# A minibinder for molybdopterin synthase

The target is the molybdopterin synthase catalytic subunit from Propionibacteriaceae.

Target sequence: MSTELVDPVRLARISAEPLSVDTVLAAVTDPGCGGIGLFVGTVRDIDPVSIGLSTDRDPIGAEDRVVALQYTCHPSAEQTLAEICREVAGRHQVRHVAVEHRIGDLGVGDLAVVVATSAVHRGPALEACRDLIDTVKEQVPIWKEQIWDNGSSQWSGAQ

Starting binder: DSSFLYVLPSSDPSIRAMVRQTLRDVLRAAKAEGSSGGISIFIFIDQETGEVLVSIENDDDDEENREILEELKEALSEL

Folding the sequences together gives this model.
Amino acid sequence: MSTELVDPVRLARISAEPLSVDTVLAAVTDPGCGGIGLFVGTVRDIDPVSIGLSTDRDPIGAEDRVVALQYTCHPSAEQTLAEICREVAGRHQVRHVAVEHRIGDLGVGDLAVVVATSAVHRGPALEACRDLIDTVKEQVPIWKEQIWDNGSSQWSGAQ
Amino acid sequence: DSSFLYVLPSSDPSIRAMVRQTLRDVLRAAKAEGSSGGISIFIFIDQETGEVLVSIENDDDDEENREILEELKEALSEL
């Protein structure tokens, strides 16, 4: 007869290590939950050359291209992430939610975020999964910095 | 439009090796160079019916992502 105050947030982490879909999915796996939502988001190659700014740093012979991304976050970001997870879980009929967002140095090709939800039925899991990733993108203070192959960098908004 | 829905006639093993390792880690993160838009993959599992829905969205409706979407569709069809 243990507690009924089960925390629906199984994982809310900002990680400098490569993300694992299996880890996030396992966090929400529950024999009583037949509905699972999963979202996997990738890093997007944004070309700041479209900003059209010429700098006094003329790259010599190199084509300007994003070769790496670095995500940084406000010190409160992990707490904000956990709070968002709790809020979203509270407004859907879900049993478990999990989110892991990458920070630090990402190579091209690394996953940026993984979200999972589980519920007794598929519908609520789906609704919560979409709501959660949308809310994370809007409210978690994580920023990405693109690192160009000429050694310069620029900031852009989260995701 | 640049999204599509696929119903995987599933049943495990292990949800088709976790939708073939999330479509090869989203086709090596959307084939990094040249992509200007994001690709999002939602996977929804109904274990009562065995259905798995995969929704792949091209967030910016980017034409360069269309080839990536076609590769994702092909990968899904091979499951």
């Amino acid at each position: 007869m243990s507690t009924e105050l089960v925390d629906p947030v199984r994982l809310a982490r900002i990680s400098a290590e490569p993300l694992s879909v299996d880890t996030v999915l396992a966090a929400v796996t529950d024999p009583g939950c037949g509905g699972i939502g999963l979202f996997v988001g990738t890093v997007r190659d944004i070309d700041p050359v479209s900003i059209g700014l010429s700098t006094d740093r003329d790259p010599i012979g190199a084509e300007d291209r994003v070769v790496a991304l670095q995500y940084t976050c406000h010190p409160s970001a992990e707490q904000t992430l956990a709070e968002i997870c709790r809020e979203v879980a509270g407004r859907h009929q879900v049993r478990h939610v999990a989110v892991e967002h990458r920070i630090g140095d990402l190579g091209v090709g690394d996953l940026a975020v993984v979200v999972a939800t589980s519920a007794v039925h598929r519908g609520p899991a789906l609704e919560a999964c979409r709501d959660l990733i949308d809310t994370v993108k809007e409210q978690v203070p994580i920023w990405k910095e693109q690192i160009w192959d000429n050694g310069s960098s620029q900031w852009s908004g989260a995701q | 439009d640049s999204s599509f829905l696929y119903v995987l006639p599933s049943s495990d093993p292990s949800i088709r090796a976790m939708v073939r390792q999330t479509l090869r880690d989203v086709l090596r993160a959307a084939k990094a160079e040249g992509s200007s838009g994001g690709i999002s993959i939602f996977i929804f599992i109904d274990q009562e019916t065995g259905e798995v829905l995969v929704s792949i969205e091209n967030d910016d409706d980017d034409e360069e992502n269309r080839e990536i979407l076609e590769e994702l569709k092909e990968a899904l069809s091979e499951l």

Every structure and binding outcome here is computed from models of the complex, not measured.

## The central strand and the long loop

The first step changes binder glutamate 33 to arginine and phenylalanine 44 to aspartate. Glu33, in a long loop, forms a salt bridge with target Arg65, while Phe44, in the central (second) strand, rests against target Gly37 and Leu126. With these changes, the binder is predicted to grip worse, and the starting design remains the current lead. No reliable bound arrangement emerges. Either change could be responsible: one brings like charges together, and the other puts a carboxylate against nonpolar atoms.

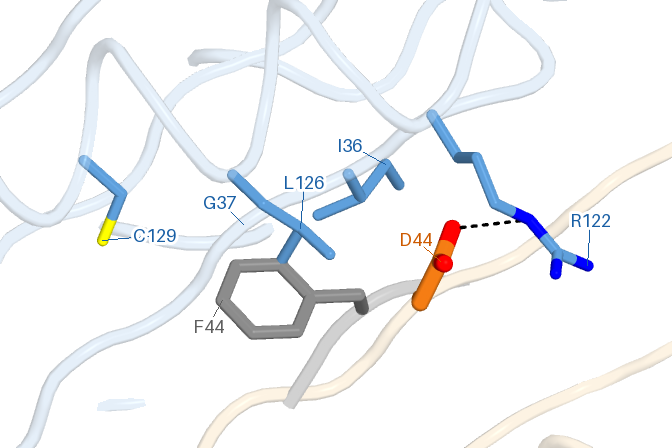
Phenylalanine 44 to aspartate, with the old side chain gray, the new one orange, and target residues including Gly37, Arg122 and Leu126 blue. Each close-up shows one of several predicted models, with close polar atoms joined by dashes; only those that persist from model to model count as bonds in the text.

The next step changes alanine 30 to valine and serine 36 to lysine. In the binder's loop, Ala30 has no lasting contact, and Ser36 grazes target Arg44 and Asp45. When both go in, predicted affinity rises, and this variant becomes the current lead. Val30 meets target Thr42, while Lys36 binds target Asp45 through a salt bridge and a backbone hydrogen bond. Binder Val26, Ala29 and Gly38 also gain contacts, suggesting that the whole loop seats better.

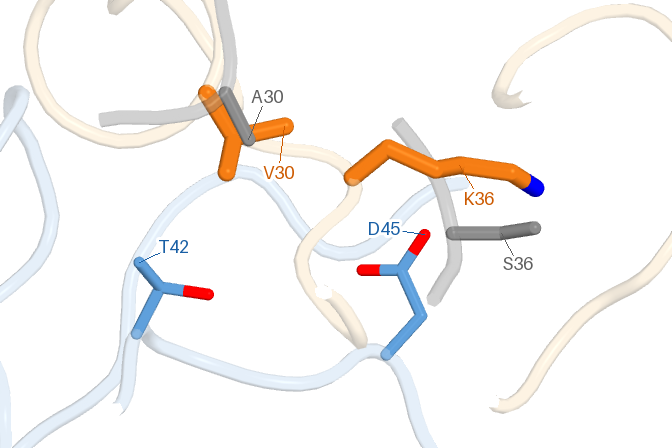
Serine 36 to lysine and alanine 30 to valine near target Asp45 and Thr42, with the old binder overlaid on the new pose.

Leucine 27 to valine, in the loop, and isoleucine 68 to leucine, in the helix, alter binder residues without regular target contacts. Carrying them, the modelled complex appears far less stable than the current lead, and they are set aside. The binder finds no definite placement, which the contacts do not explain.

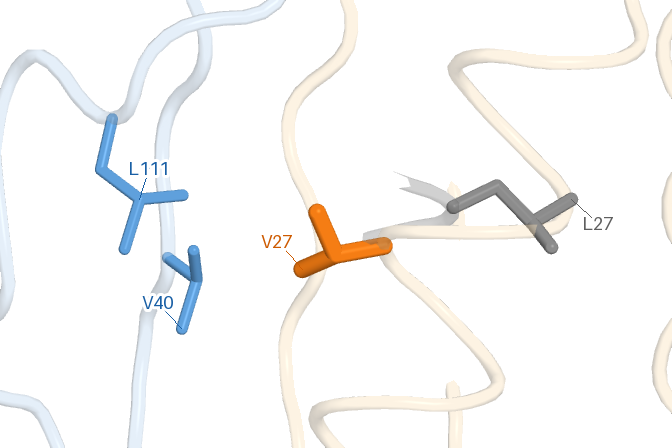
Leucine 27 to valine, with target Val40 and Leu111.

## The central strand and its neighbour

Phenylalanine 44 to leucine comes with glutamine 47 to phenylalanine. Binder Phe44 now touches target Gly37, Arg122 and Leu126, and Gln47 lies against target Gly34, bonded backbone to backbone. Predicted binding goes up, and both changes are kept. Leu44 retains target Arg122 and Leu126, while Phe47 keeps the backbone bond and reaches target Ile36. Binder Phe42 trades target Ile133 for Leu126. Leucine, unlike aspartate, keeps position 44 nonpolar, and the new ring probably extends the hydrophobic contact, though their shares cannot be separated.

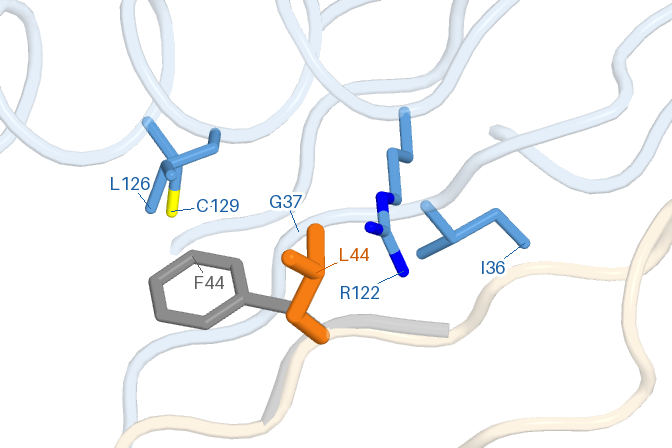
Phenylalanine 44 to leucine, with target Gly37, Arg122 and Leu126.

The following step combines leucine 27 to valine, serine 35 to glycine, glycine 50 to proline and serine 55 to glutamate. Binder Ser35 brushes target Asp45 and Val108, Ser55 on the third strand brushes target Arg130, and the others make no sustained contact. This variant is predicted to bind more tightly than the current lead, and replaces it. Glu55 forms a salt bridge with target Arg130, a plausible source of the gain, although binder Phe42 and Glu48 also pick up target Gly37 and Gly34. Val27 is evidently tolerated in this company.

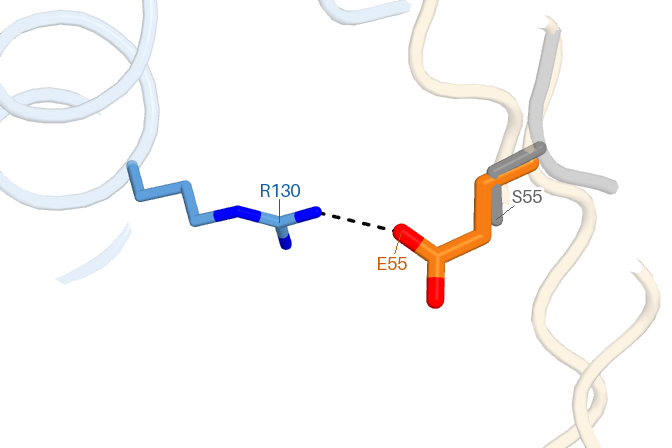
Serine 55 to glutamate, with target Arg130.

## The entrance to the central strand

Next come lysine 36 to glutamine, glycine 38 to alanine, serine 40 to lysine and phenylalanine 47 to asparagine. The backbone of binder Lys36 now bonds to target Arg44, which Gly38 skims. Ser40 lies against target Phe39 and Asp45, and Phe47 against target Gly34 and Ile36. With these changes, the binder is expected to grip far worse, and none is kept. It has no dependable pose, perhaps because larger residues crowd the strand entrance while the ring at 47 is lost.

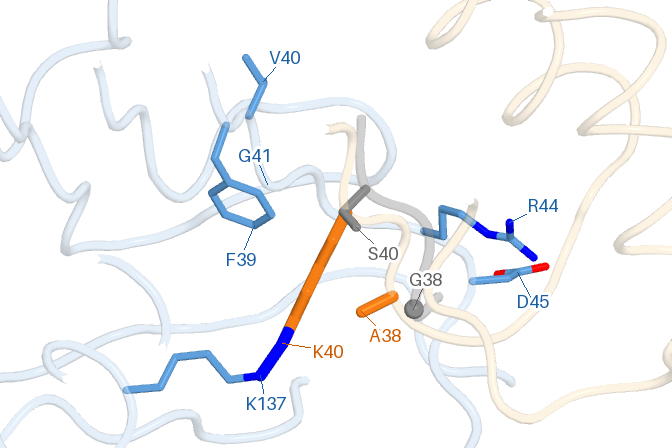
Serine 40 to lysine and glycine 38 to alanine, with target Phe39, Arg44, Asp45 and Lys137.

Lysine 31 to arginine is paired with isoleucine 41 to threonine. Binder Lys31 has no regular partner, whereas Ile41 bonds backbone to backbone with target Val40. When these go in, predicted affinity falls sharply, and the current lead stands. The complex has no settled arrangement. Threonine can make the same backbone bond, so any harm from it probably lies in its smaller, more polar side chain.

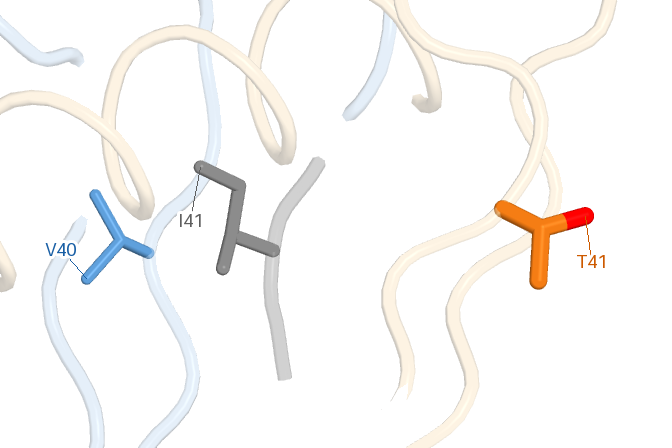
Isoleucine 41 to threonine beside target Val40, overlaid on the earlier pose.

Another step changes isoleucine 39 to valine and serine 40 to aspartate. Binder Ile39 bonds through its backbone to target Thr42, and Ser40 touches target Phe39 and Asp45. Carrying this pair, the modelled complex appears far less stable, and the pair is dropped. Asp40 gains a salt bridge to target Lys137, but the binder moves, and its Met18 leaves the hydrophobic patch of target Val21, Leu25 and Leu38. The new ion pair probably cannot repay that loss.

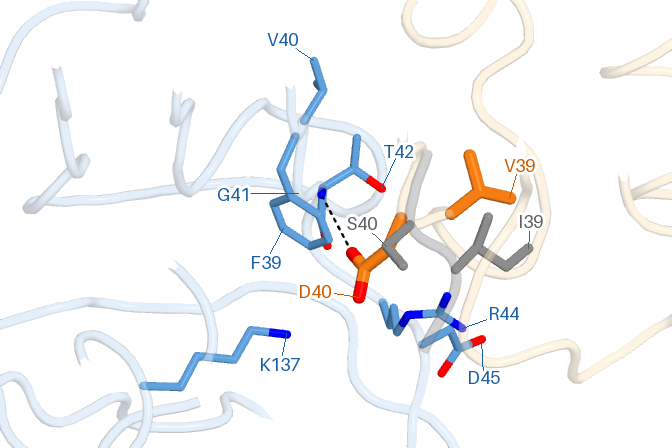
Serine 40 to aspartate and isoleucine 39 to valine, with target Phe39, Thr42 and Lys137.

## The paired backbones and flanking charges

Isoleucine 39 to asparagine and isoleucine 43 to histidine accompany aspartate 46 to serine and glutamate 55 to aspartate. The old residues engage target Thr42, Leu38, Arg122 and Arg130, respectively. Computed binding goes down steeply, leaving the current lead in place. No trustworthy pose results, plausibly because the strand loses hydrophobic character while one salt-bridging acid is removed and another shortened.

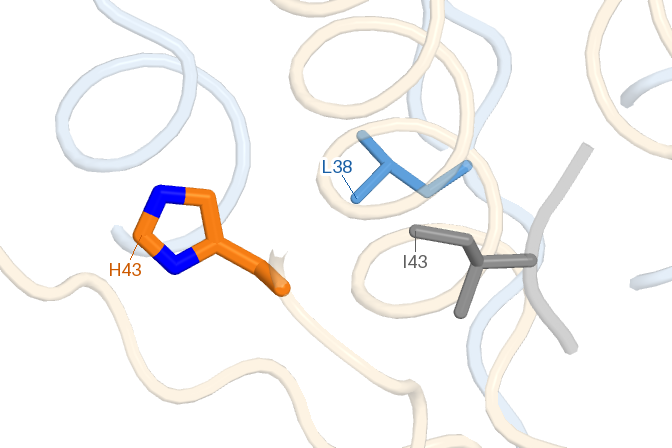
Isoleucine 43 to histidine beside target Leu38, overlaid on the earlier pose.

Isoleucine 41 to threonine returns with leucine 53 to glutamate. Binder Ile41 pairs with target Val40, and Leu53 only grazes target Arg122. This variant is predicted to bind far less tightly, and is discarded. Its placement is unresolved, and making both strand residues polar may undermine the binder's own packing.

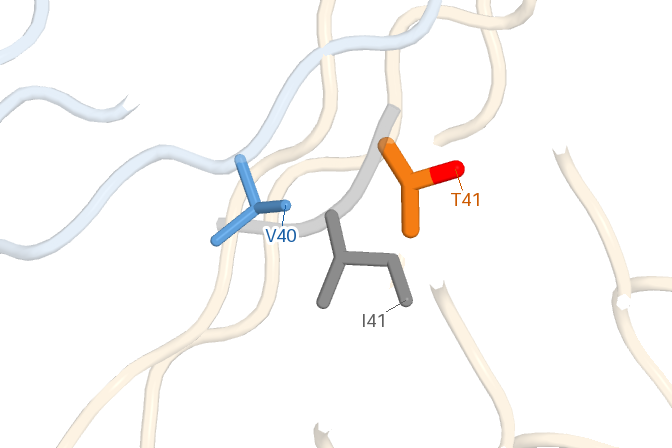
Isoleucine 41 to threonine, with target Val40, shown on the earlier pose.

## The long loop and its junction with the strand

Leucine 23 to isoleucine, aspartate 25 to lysine, glutamate 33 to leucine and glycine 38 to serine all fall in the binder's loop. Leu23 and Glu33 now lack steady partners, Asp25 skims target Leu111, and Gly38 skims target Thr42, Arg44 and Asp45. With these changes, the predicted grip is far worse, and none is retained. The binder shifts and its Met18 loses the patch, for which light contact between Ile23 and target Leu25 and Leu38 seems a poor substitute.

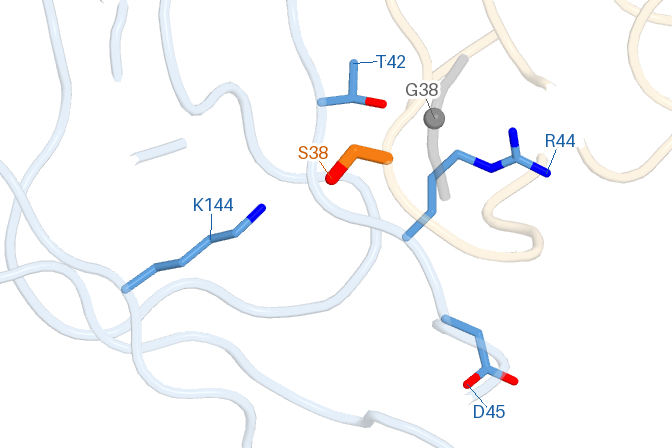
Glycine 38 to serine, with target Thr42, Arg44 and Asp45.

Glycine 38 to serine is then combined with isoleucine 41 to threonine, at positions beside target Arg44 and Val40. When both go in, computed affinity falls greatly, and the current lead is unchanged. As with every Thr41 variant, no clear pose forms, which casts suspicion on threonine without isolating it.

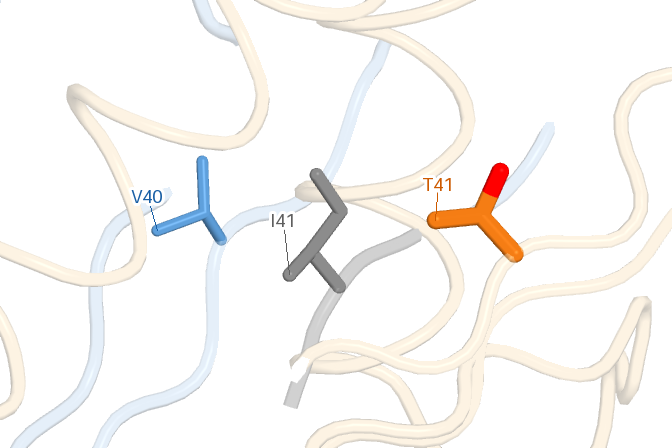
Isoleucine 41 to threonine near target Val40, superimposed on the earlier pose.

The next changes are threonine 22 to glycine, valine 30 to isoleucine, glutamate 55 to glutamine and aspartate 60 to glutamate. Binder Thr22 and Val30 rest on target Val40 and Thr42, while Glu55 and Asp60 form salt bridges with target Arg130 and Arg44. Carrying these, the modelled complex appears far less stable, and is not taken forward. Gly22 and Glu60 lose contact, Ile30 touches only lightly, and Gln55 keeps just a hydrogen bond. The binder also moves, dislodging its Met18, so several losses probably add up.

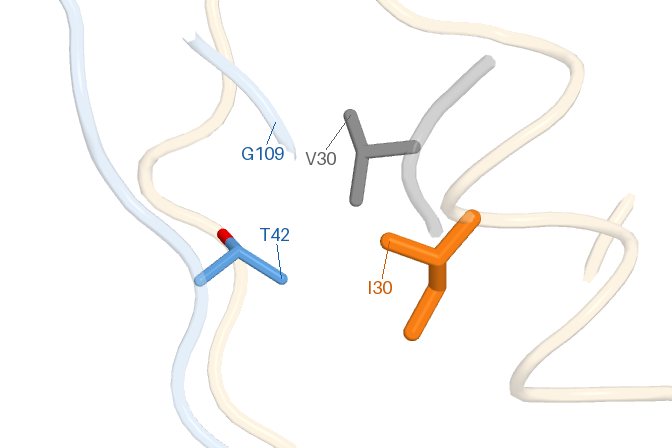
Valine 30 to isoleucine near target Thr42 and Gly109, with the old binder overlaid on the new pose.

Lysine 31 to arginine now joins isoleucine 68 to leucine, where neither old residue regularly meets the target. Predicted binding goes far down, and both are rejected. In a shifted pose, binder Arg31 and Arg20 form salt bridges with target Asp110 and Asp22, but binder Met18 loses its patch. Both Leu68 variants fare badly, hinting at an effect on the binder's fold, though both Arg31 variants do too.

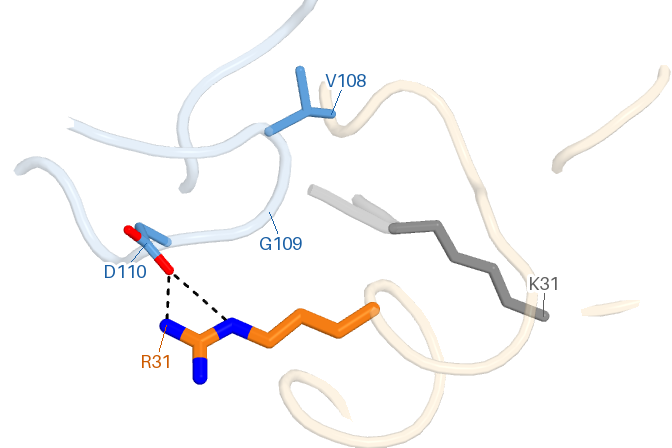
Lysine 31 to arginine, with target Val108, Gly109 and Asp110.

Glycine 38 to serine is tried with isoleucine 39 to valine. Binder Gly38 lightly meets target Thr42, Arg44 and Asp45, and the Ile39 backbone bonds to that threonine. This variant is expected to bind far less tightly than the current lead, which stays. Val39 keeps the bond and adds contact with target Arg44, yet the binder slides and its Met18 comes off the patch. Glycine may allow a backbone bend that serine disfavors.

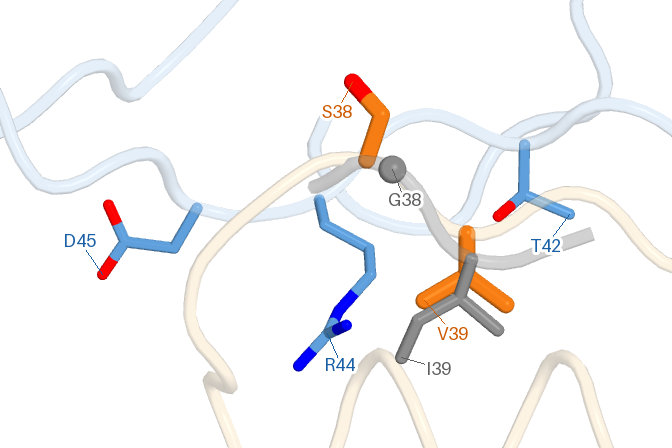
Isoleucine 39 to valine and glycine 38 to serine, with target Thr42, Arg44 and Asp45.

Glycine 38 to serine is also paired with serine 40 to aspartate, replacing residues that both sit by target Asp45. With this pair, the binder is predicted to grip far worse, and the current lead holds. Ser38 hydrogen-bonds to the target backbone from Val43 to Asp45, and Asp40 pairs with target Lys137. Again the pose shifts and binder Met18 loses its patch, which apparently outweighs the polar gains.

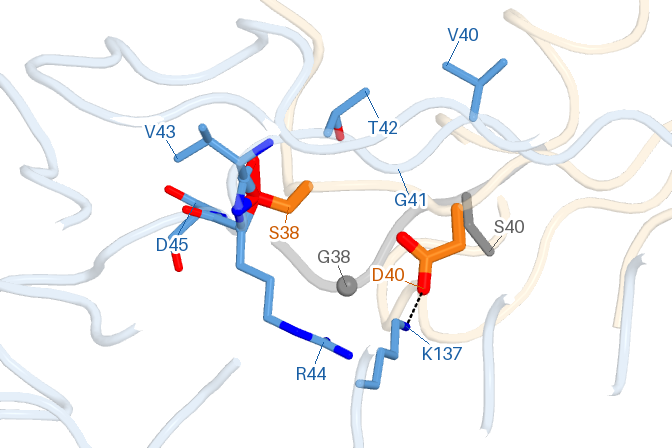
Serine 40 to aspartate and glycine 38 to serine, with target Val43, Arg44, Asp45 and Lys137.

## The whole interface

The best design comes from the fifth step and is predicted to bind far better than the start. It carries Val27, Val30, Gly35, Lys36, Leu44, Phe47, Pro50 and Glu55.

Final binder: DSSFLYVLPSSDPSIRAMVRQTLRDVVRAVKAEGGKGGISIFILIDFETPEVLVEIENDDDDEENREILEELKEALSEL

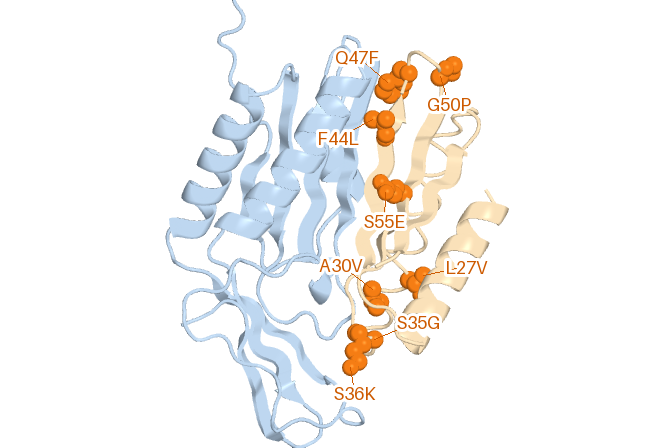
The final complex, with the target pale blue, the binder pale orange and side chains that differ from the start as orange spheres.

The predictions favor a binder that pairs with the target's strand, joining the backbones of binder Ile41, Ile43, Ile45 and Phe47 to target Val40, Leu38, Ile36 and Gly34. They favor nonpolar side chains here, including Phe42 against target Leu126 and Cys129, and leucine at 44. Acids suit the flanks: binder Asp46 and Glu51 meet target Arg122, Glu55 meets target Arg130, and Asp60 meets target Arg44. In the loop, the favored arrangement has binder Met18 on the target's hydrophobic patch, Thr22 on target Val40, and compact nonpolar Val26 and Val30 on target Thr42.

The predictions disfavor variants with a residue larger than glycine at binder position 38, a charge at 40, a polar residue at 41, 43 or 44, or a replacement for Ile39 or Ile68, although none of these changes is tested alone. New salt bridges and hydrogen bonds rescue no variant in which binder Met18 leaves its patch.